# Shaping an antibody Fv against an ArsR-type helix-turn-helix protein

A lone tyrosine stands out at this site, among lysines and arginines and near a patch of leucine and isoleucine side chains. The target is an HTH arsR-type domain-containing protein from Nitrososphaerota, and the binder is an antibody Fv. Nothing here has been tested at the bench: every structure and every effect on binding is a model's prediction.

Target: MIPEQKIAELSNIFNALGNETRLKILLIASQNDRPLHIKAYARLLKKRYSAVYRHISILHRAGLVTIYEVGRSRVVALRKGLDIGTLIRALASVGIITDE

Starting design: VH: EVKLEESGGGLVQPGGSMKLSCVASGFTFSDYEMNWVRQSPEKGLEWVAEIMSKLDGGGTHYAESVKGRFTISRDDSKSSVYLQMNNLRPEDTGIYYCTRDDEHLMDYWGQGTLVTVSA VL: DIVLTQSPASLAVSLGQRATISCRASESVELAGLVALNWFQQKPGQPPKLLIYSGSNLASGVPARFSGSGSGTDFSLNIHPMEEDDIAMYFCQQTLNLPITFGGGTKLEIK

A model of the two together, with the target as the first chain:
């Protein structure tokens, strides 16, 4: 059914998703056509740059975002092909969250 | 009481140099990002430079119009932020404010120091 | 750069009436419902003072007759009822991207 290696992968992904700030980062990334500078996420969320950088690093290690270096700046986008809306609908379809 | 007090402005000829200082009190200076913002009748309010807190890595960023000519720095032991301005141009004329940035809000501003660049 | 265009450049309002100041951004300053647009007041001879942050939130000590609204690229500052203490310049500011930019300002006077 689910291999042992897949269970560990799922655990890392769900751990990365289990934080309100990281979910907001993913939503910001999903609504923007271009990668944003890490500090733009910090400005929108009104949080310290270092705290946002740590959250983005967690999302990156889980494979949910891509970090690009442009000169001395770092920009962040959703992993190509990731659809946050589909993830939310899947949770609703299995009854974990409601459609209300 | 949060206070920011700029100094070091004055009259300078084009091509000259000047160093502005801003002394802070009433808060833990090292925890905060600091900015310089200038104001002129021609351009209004114009962001000049930022310097992040030590906890956020102390990074600096500059407006394109001053990049390579201006340097922002801080001395947390003196609760001070500085702006070194080199190769000054007439368009750099204005009132220079230092600002405290709290969670990306410029919530406190100094009274400003006037810089006049004129032949 | 994100350009902020304020209108009108100058506004005269009778005491007790409503003053409305507009700010339009050249690109959205709102993502995922999070707004990076602020308003400042500057009285003659004084530095700017934060009034409104994140589109609609009153800064500490700001009277409730000030309000902010808008979304995306279009924002408004409202003052109702207009009081003599409100004679000032008003600026919008975006903090989404560097460079941080300000609107050109609106001068508010008593009619």
């Amino acid at each position: 059914m689910i291999p042992e290696q897949k269970i560990a992968e799922l655990s890392n992904i769900f751990n990365a998703l289990g934080n309100e700030t990281r979910l907001k980062i993913l939503l910001i990334a999903s609504q923007n056509d271009r990668p944003l500078h890490i500090k733009a996420y910090a400005r929108l969320l009104k949080k310290r740059y270092s705290a946002v950088y740590r959250h983005i690093s967690i999302l990156h290690r889980a494979g949910l975002v891509t970090i690009y270096e442009v000169g001395r700046s770092r920009v962040v986008a959703l992993r190509k092909g990731l659809d946050i809306g589909t993830l939310i609908r899947a949770l609703a379809s299995v009854g974990i969250i409601t459609d209300e | 009481e949060v206070k920011l007090e700029e100094s070091g402005g004055g009259l300078v000829q084009p091509g000259g140099s000047m160093k502005l200082s801003c002394v802070a009190s009433g808060f833990t200076f090292s925890d905060y990002e600091m900015n310089w913002v200038r104001q002129s009748p021609e351009k209004g309010l114009e962001w000049v430079a930022e310097i992040m807190s030590k906890l956020d890595g102390g990074g600096t960023h500059y407006a394109e119009s001053v990049k390579g000519r201006f340097t922002i720095s801080r001395d947390d032991s003196k609760s001070s932020v500085y702006l070194q301005m080199n190769n000054l141009r007439p368009e750099d004329t204005g009132i220079y404010y230092c600002t405290r940035d709290d969670e990306h809000l410029m919530d406190y501003w100094g009274q400003g120091t006037l810089v006049t660049v004129s032949a | 750069d994100i350009v902020l265009t304020q209108s009108p450049a100058s506004l005269a309002v009778s005491l007790g009436q409503r003053a409305t100041i507009s700010c339009r951004a050249s690109e959205s300053v709102e993502l995922a419902g999070l707004v990076a647009l602020n308003w400042f007041q500057q009285k003659p001879g004084q530095p700017p003072k934060l009034l409104i942050y994140s589109g609609s939130n009153l800064a500490s000590g700001v009277p409730a007759r000030f309000s902010g609204s808008g979304s995306g690229t279009d924002f408004s500052l409202n003052i109702h009822p207009m009081e003599e203490d409100d004679i000032a310049m008003y600026f919008c500011q975006q903090t989404l991207n560097l460079p941080i930019t300000f609107g050109g300002g609106t001068k508010l006077e008593i009619k």

Binder residues are marked VH or VL, and unmarked residues belong to the target. Numbering runs sequentially along each chain. At the start, VH meets Lys39 and the stretch from Ala42 to Ser50, while VL covers Ile28, Leu44 and their neighbours. Each trial modifies the current lead, the best design so far, and is judged against it.

## Trial 1: VH Asp31Glu

Q: Does VH Asp31Glu improve predicted binding over the current lead?

A: No, it is on a par, and the lead stays. This CDR-H1 position hydrogen-bonds to Arg48 through its backbone, which a longer acid does equally well.

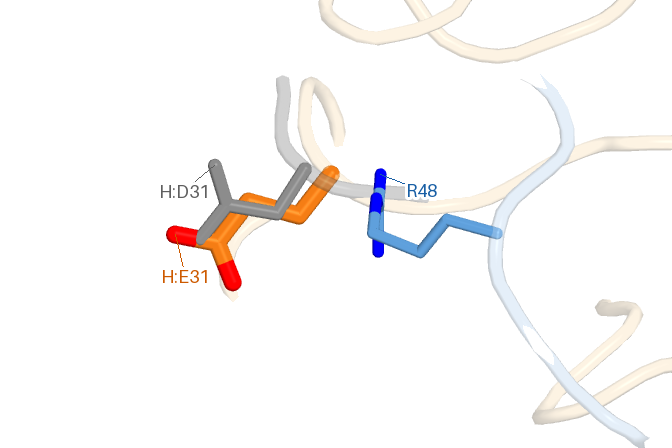
VH Asp31Glu beside Arg48, with the old side chain gray, the new one orange and target residues blue. Throughout, dashed lines are the polar contacts of just the one model drawn; only those that persist from model to model count as bonds in the text.

## Trial 2: VH His104Leu and VL Leu96Glu

Q: Do VH His104Leu and VL Leu96Glu make the binder stickier?

A: No, it is predicted to be far less sticky, and both are dropped. VH His104 in CDR-H3 hydrogen-bonds to the backbone of Ala42 and Lys47, while VL Leu96 in CDR-L3 rests on Leu44. The variant cannot be placed reliably. Losing the histidine's polar ring or putting charge against a leucine could each be responsible.

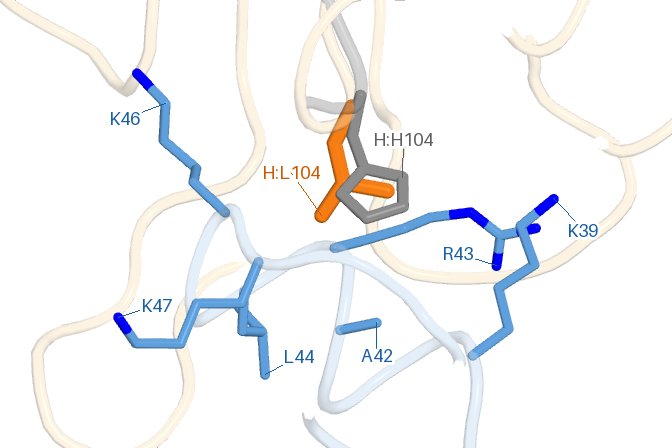
VH His104Leu, overlaid on the earlier pose near Ala42, Arg43, Lys46 and Lys47.

## Trial 3: VH Asp31Tyr and VH Glu103Asp

Q: Do VH Asp31Tyr and VH Glu103Asp hurt or help?

A: They hurt predicted binding badly, and neither is kept. In the lead, VH Asp31 holds Arg48 through its backbone and VH Glu103 in CDR-H3 only grazes Lys46. No dependable pose emerges for the variant, and such modest contacts do not explain why.

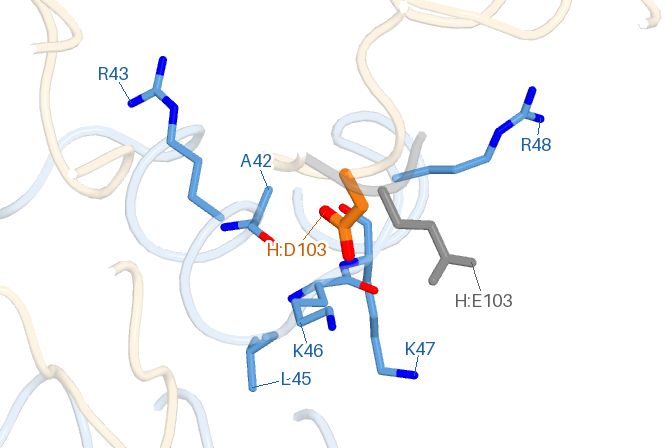
VH Glu103Asp, overlaid on the earlier pose near Lys46, Lys47 and Arg48.

## Trial 4: VL Ile100Leu

Q: How does VL Ile100Leu alter recognition of the target?

A: Predicted recognition improves, making this the current lead. The CDR-L3 isoleucine has no lasting contact, whereas leucine lies against Arg43. Moving the branch point outward probably helps it reach the arginine's hydrocarbon stem.

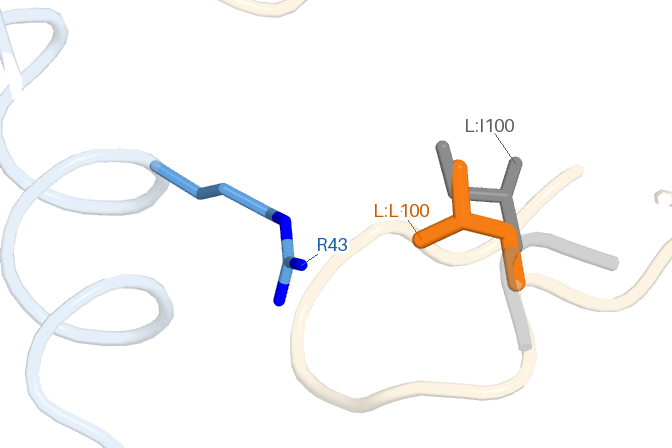
VL Ile100Leu beside Arg43.

## Trial 5: VH Met52Glu and VL Thr95Trp

Q: How does the design with VH Met52Glu and VL Thr95Trp compare with the current lead?

A: It is predicted to fall far short and is discarded. VH Met52 in CDR-H2 nestles against Lys39 and Tyr49, and VL Thr95 in CDR-L3 skims Arg43. The variant's pose is uncertain. Glutamate may be a poor substitute for a nonpolar contact, or tryptophan may be too bulky.

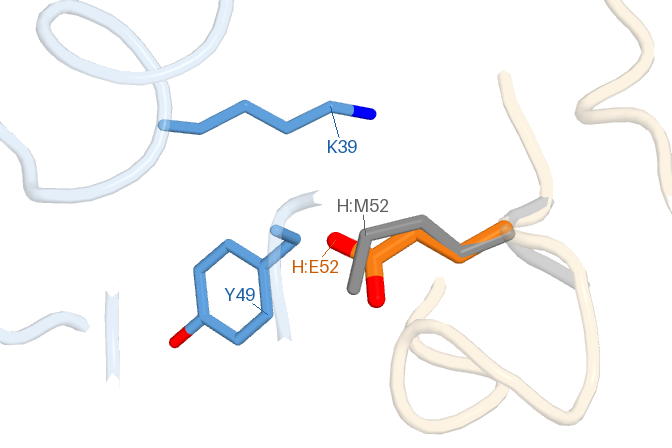
VH Met52Glu, overlaid on the earlier pose beside Lys39 and Tyr49.

## Trial 6: VH Asp56Ile

Q: Does VH Asp56Ile improve on the current lead's binding?

A: No, predicted binding declines sharply, so the aspartate stays. From CDR-H2 it forms a salt bridge with Arg48, leans on Tyr49 and hydrogen-bonds to the side chain and backbone of Ser50. Isoleucine offers neither charge nor side-chain hydrogen bonds, which likely explains why the model finds no convincing pose.

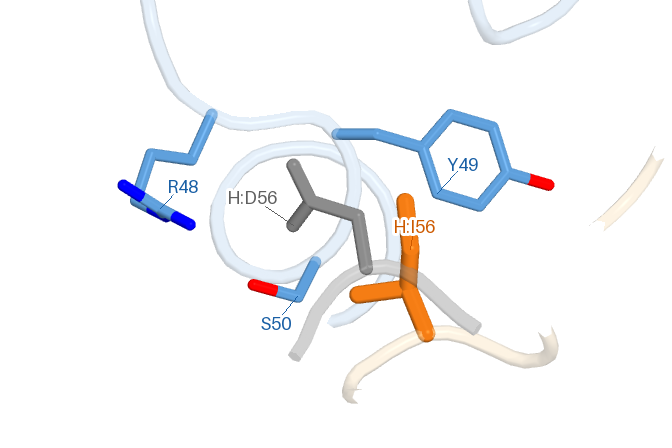
VH Asp56Ile, overlaid on the earlier pose beside Arg48, Tyr49 and Ser50.

## Trial 7: VH Glu103Asn and VL Thr95Ile

Q: Is the binder stickier with VH Glu103Asn and VL Thr95Ile?

A: Yes, it is predicted to be stickier, and both enter the current lead. VL Ile95 settles against Arg43, which threonine only brushed. VH Asn103 remains at the fringe of Lys46, and VH Met52 loses touch with Tyr49. Added nonpolar surface on Arg43 is a plausible reason, though neither change is tested alone.

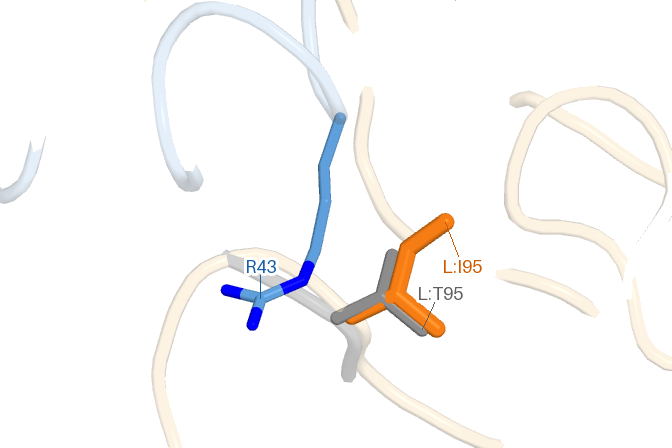
VL Thr95Ile beside Arg43.

## Trial 8: VH Ser53Ala and VH Leu105Asp

Q: Do VH Ser53Ala and VH Leu105Asp hurt or help?

A: They help predicted binding and are carried forward. Alanine in CDR-H2 gives up the serine's hydrogen bond to Arg48. In CDR-H3, aspartate forms a salt bridge with Lys46 where leucine had no steady partner. VH Asn103 now packs against Lys46 and bonds to it through the backbone, and VH Met52 regains Tyr49. The closer hold on Lys46 may outweigh the lost bond, but the changes share the credit.

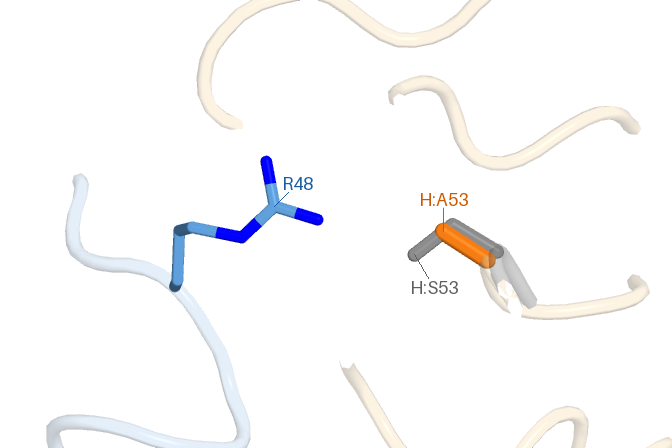
VH Ser53Ala beside Arg48.

## Trial 9: VH Leu55Ile

Q: What does VH Leu55Ile do to recognition?

A: Predicted recognition is essentially unchanged, so leucine remains. Both isomers lie against Arg48 from CDR-H2, suggesting that this contact is indifferent to where the side chain branches.

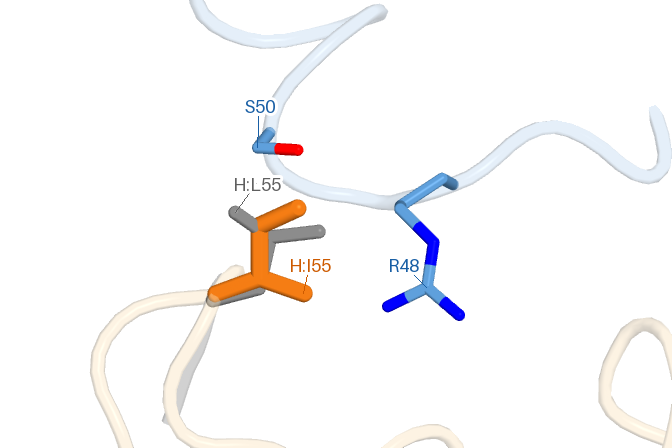
VH Leu55Ile near Arg48 and Ser50.

## Trial 10: VL Ala32Leu and VL Leu34Phe

Q: How do VL Ala32Leu and VL Leu34Phe fare against the current lead?

A: They are predicted to underperform it by a wide margin and are dropped. Both CDR-L1 residues keep their nonpolar partners: Leu27 and Ile28 for VL position 32, and Ile28, Leu44 and Leu45 for VL position 34. The phenylalanine even reaches Lys24. However, the alanine's backbone hydrogen bond to Gln31 gives way to packing, VL Leu31 leaves Gln31, and VL Ile95 leaves Arg43. The combined bulk may disturb a snug fit.

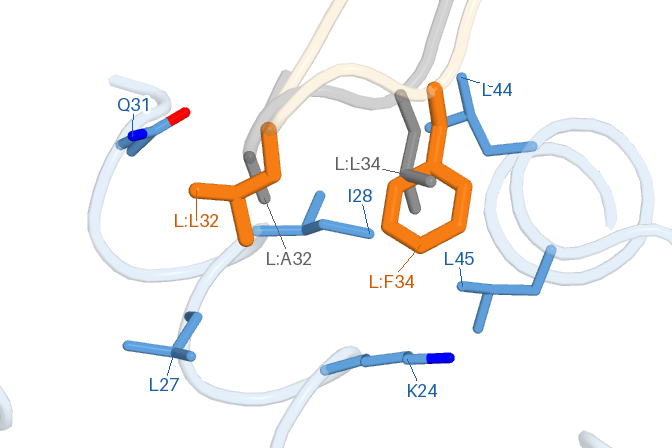
VL Ala32Leu and VL Leu34Phe near Lys24, Leu27, Ile28, Gln31, Leu44 and Leu45.

## Trial 11: VL Leu31Met

Q: Does binding improve with VL Leu31Met?

A: No, predicted binding is about level, and the lead stands. Methionine in CDR-L1 keeps the leucine's contacts with Ile28, Asn32 and Leu44 but misses Gln31. A similarly sized nonpolar side chain seems sufficient.

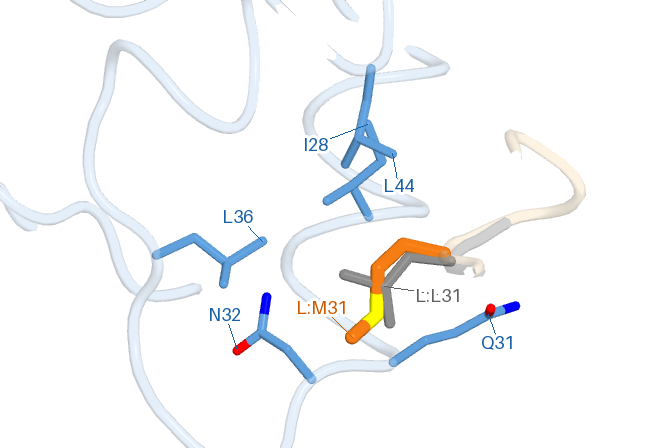
VL Leu31Met near Ile28, Gln31, Asn32 and Leu44.

## Trial 12: VH Leu55Ile and VH Asp101Ser

Q: Do VH Leu55Ile and VH Asp101Ser add stickiness?

A: No, the variant is predicted to be about equally sticky and is not adopted. Isoleucine again rests on Arg48, and VH Asp56 adds packing there. Neither aspartate nor serine at VH position 101 in CDR-H3 steadily engages the target. Since the isoleucine alone is neutral, the serine appears neutral too.

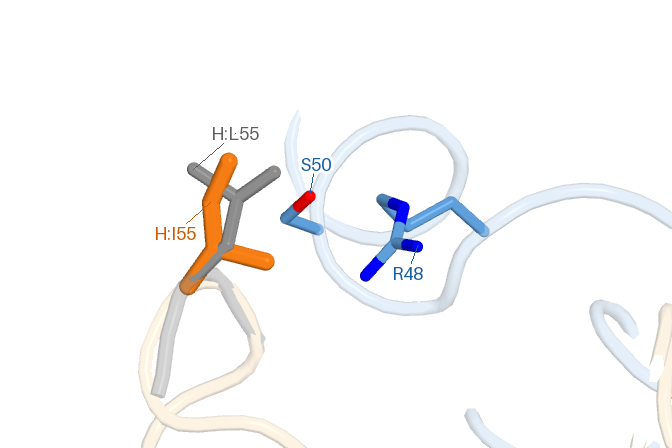
VH Leu55Ile, shown with Arg48 and Ser50.

## Trial 13: VH Asp31Phe

Q: Does VH Asp31Phe hurt or help?

A: Neither, by prediction, so the lead is unchanged. The backbone hydrogen bond to Arg48 survives, although VL Ile95 slips off Arg43. Tolerance of both glutamate and phenylalanine fits a backbone contact. It also hints that a ring alone does not account for trial 3, though that trial uses tyrosine and an earlier lead.

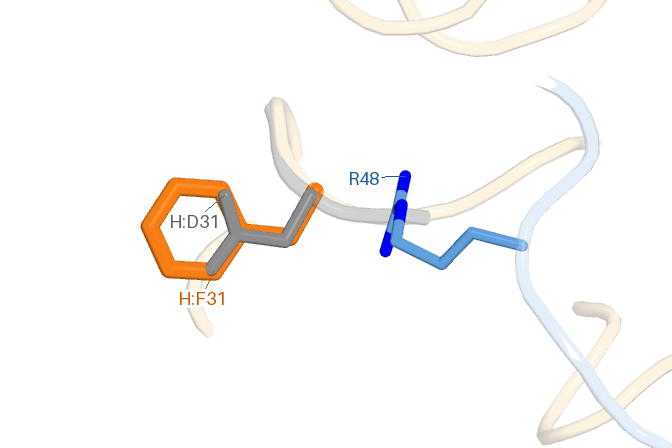
VH Asp31Phe beside Arg48.

## Trial 14: VH Glu33Gly and VL Leu100Tyr

Q: How do VH Glu33Gly and VL Leu100Tyr affect recognition?

A: Predicted recognition worsens, and both are set aside. Glycine removes a CDR-H1 salt bridge to Lys39. Tyrosine packs against Arg43 and hydrogen-bonds to it, where the leucine by now makes only glancing contact. VL Ile95 gains a backbone bond to Arg43, but it and VL Leu98 stop packing there, and VH Met52 loses Tyr49. Either the missing charge or the rearrangement could be the cost.

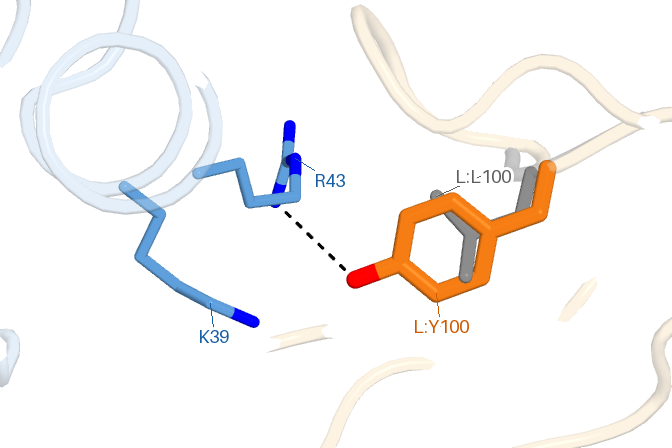
VL Leu100Tyr near Lys39 and Arg43.

## Trial 15: VL Leu34Ala and VL Ser54Thr

Q: How does the design with VL Leu34Ala and VL Ser54Thr measure up to the current lead?

A: It is predicted to underperform and is not kept. Alanine retains Leu44 but cannot reach Ile28 or Leu45, and VL Ile95 loses its packing on Arg43. Threonine in CDR-L2, like serine, hardly meets Lys46. Poorer coverage of the hydrophobic patch is the likelier cause, though it is not isolated.

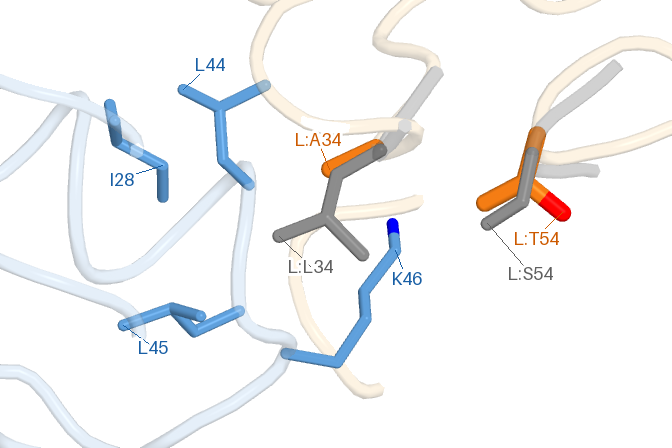
VL Leu34Ala and VL Ser54Thr near Ile28, Leu44, Leu45 and Lys46.

## Trial 16: VH Leu55Phe and VL Ser54Asp

Q: Do VH Leu55Phe and VL Ser54Asp improve binding over the current lead?

A: No, predicted binding declines, and the lead holds. Phenylalanine lies on Arg48 as leucine does, and aspartate turns a faint contact with Lys46 into a salt bridge. These contacts do not explain the decline, although VH Asp105 already pairs with that lysine, so another acid may have little to add.

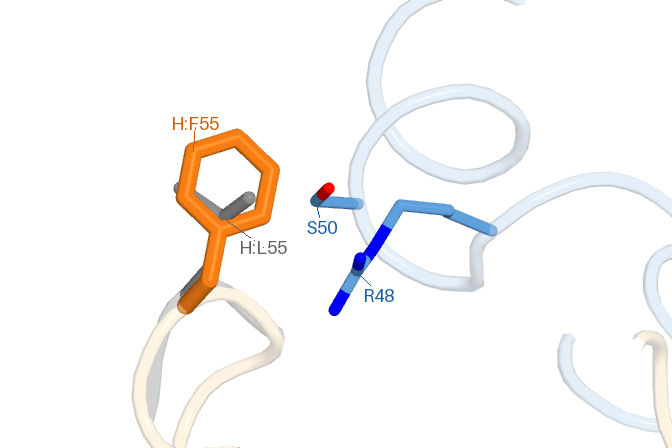
VH Leu55Phe near Arg48 and Ser50.

## Trial 17: VL Leu34Val and VL Leu98Arg

Q: Do VL Leu34Val and VL Leu98Arg make the binder stickier?

A: No, it is predicted to be much less sticky, and both are dropped. VL Leu34 spans Ile28, Leu44 and Leu45, while VL Leu98 in CDR-L3 lies along Arg43. No trustworthy pose is found. Valine may underfill the patch, and the new arginine may repel Arg43.

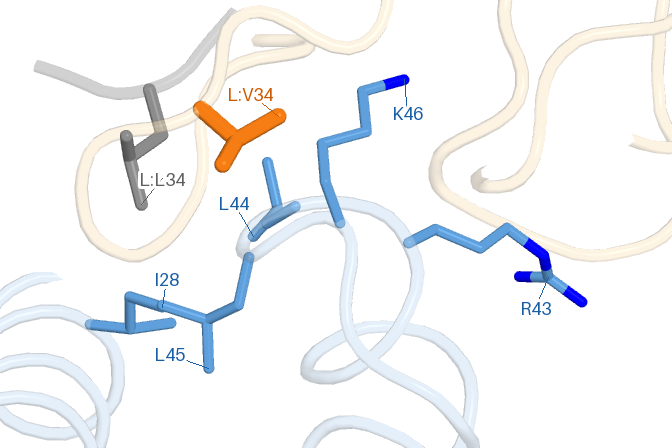
VL Leu34Val, overlaid on the earlier pose near Ile28, Leu44 and Leu45.

## The final design

The best design comes from trial 8 and carries VH Ser53Ala, VH Glu103Asn, VH Leu105Asp, VL Thr95Ile and VL Ile100Leu. It is predicted to bind far better than the start, with a confidently modelled interface.

Final design: VH: EVKLEESGGGLVQPGGSMKLSCVASGFTFSDYEMNWVRQSPEKGLEWVAEIMAKLDGGGTHYAESVKGRFTISRDDSKSSVYLQMNNLRPEDTGIYYCTRDDNHDMDYWGQGTLVTVSA VL: DIVLTQSPASLAVSLGQRATISCRASESVELAGLVALNWFQQKPGQPPKLLIYSGSNLASGVPARFSGSGSGTDFSLNIHPMEEDDIAMYFCQQILNLPLTFGGGTKLEIK

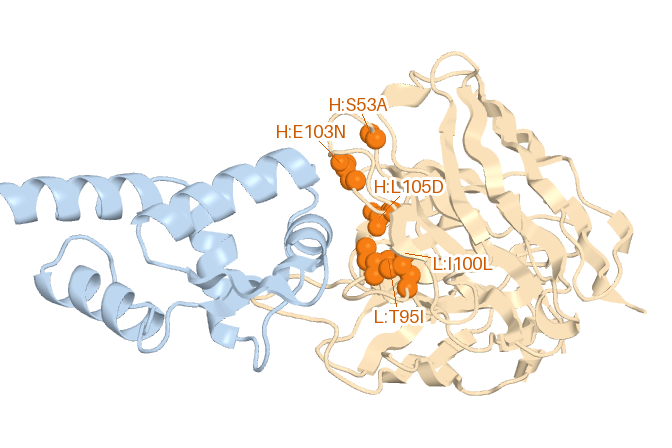
The whole final complex, with the target pale blue, the binder pale orange and side chains that differ from the start as orange spheres.

## What this target wants

The predictions favor acids placed against its basic residues: VH Glu33 and VH Glu50 at Lys39, VH Asp105 at Lys46, VL Glu27 at Arg34, and VH Asp56 at Arg48. The last also bonds to Ser50 and has the clearest support from a single change. VH His104 supplies hydrogen bonds to the target's backbone.

They also favor moderate nonpolar side chains: VL Ile95 and VL Leu98 along Arg43, VH Met52 against Lys39 and Tyr49, and VL Leu31, VL Leu34 and VL Leu96 around Leu44, with a small VL Ala32 beside Ile28. VH position 31, which binds through its backbone, is more permissive.

The predictions argue against removing the VH Asp56 carboxylate. From paired changes, they more tentatively discourage charging nonpolar contacts, enlarging CDR-L1 side chains or shrinking VL Leu34. An extra salt bridge or wider contact does not by itself ensure better predicted binding.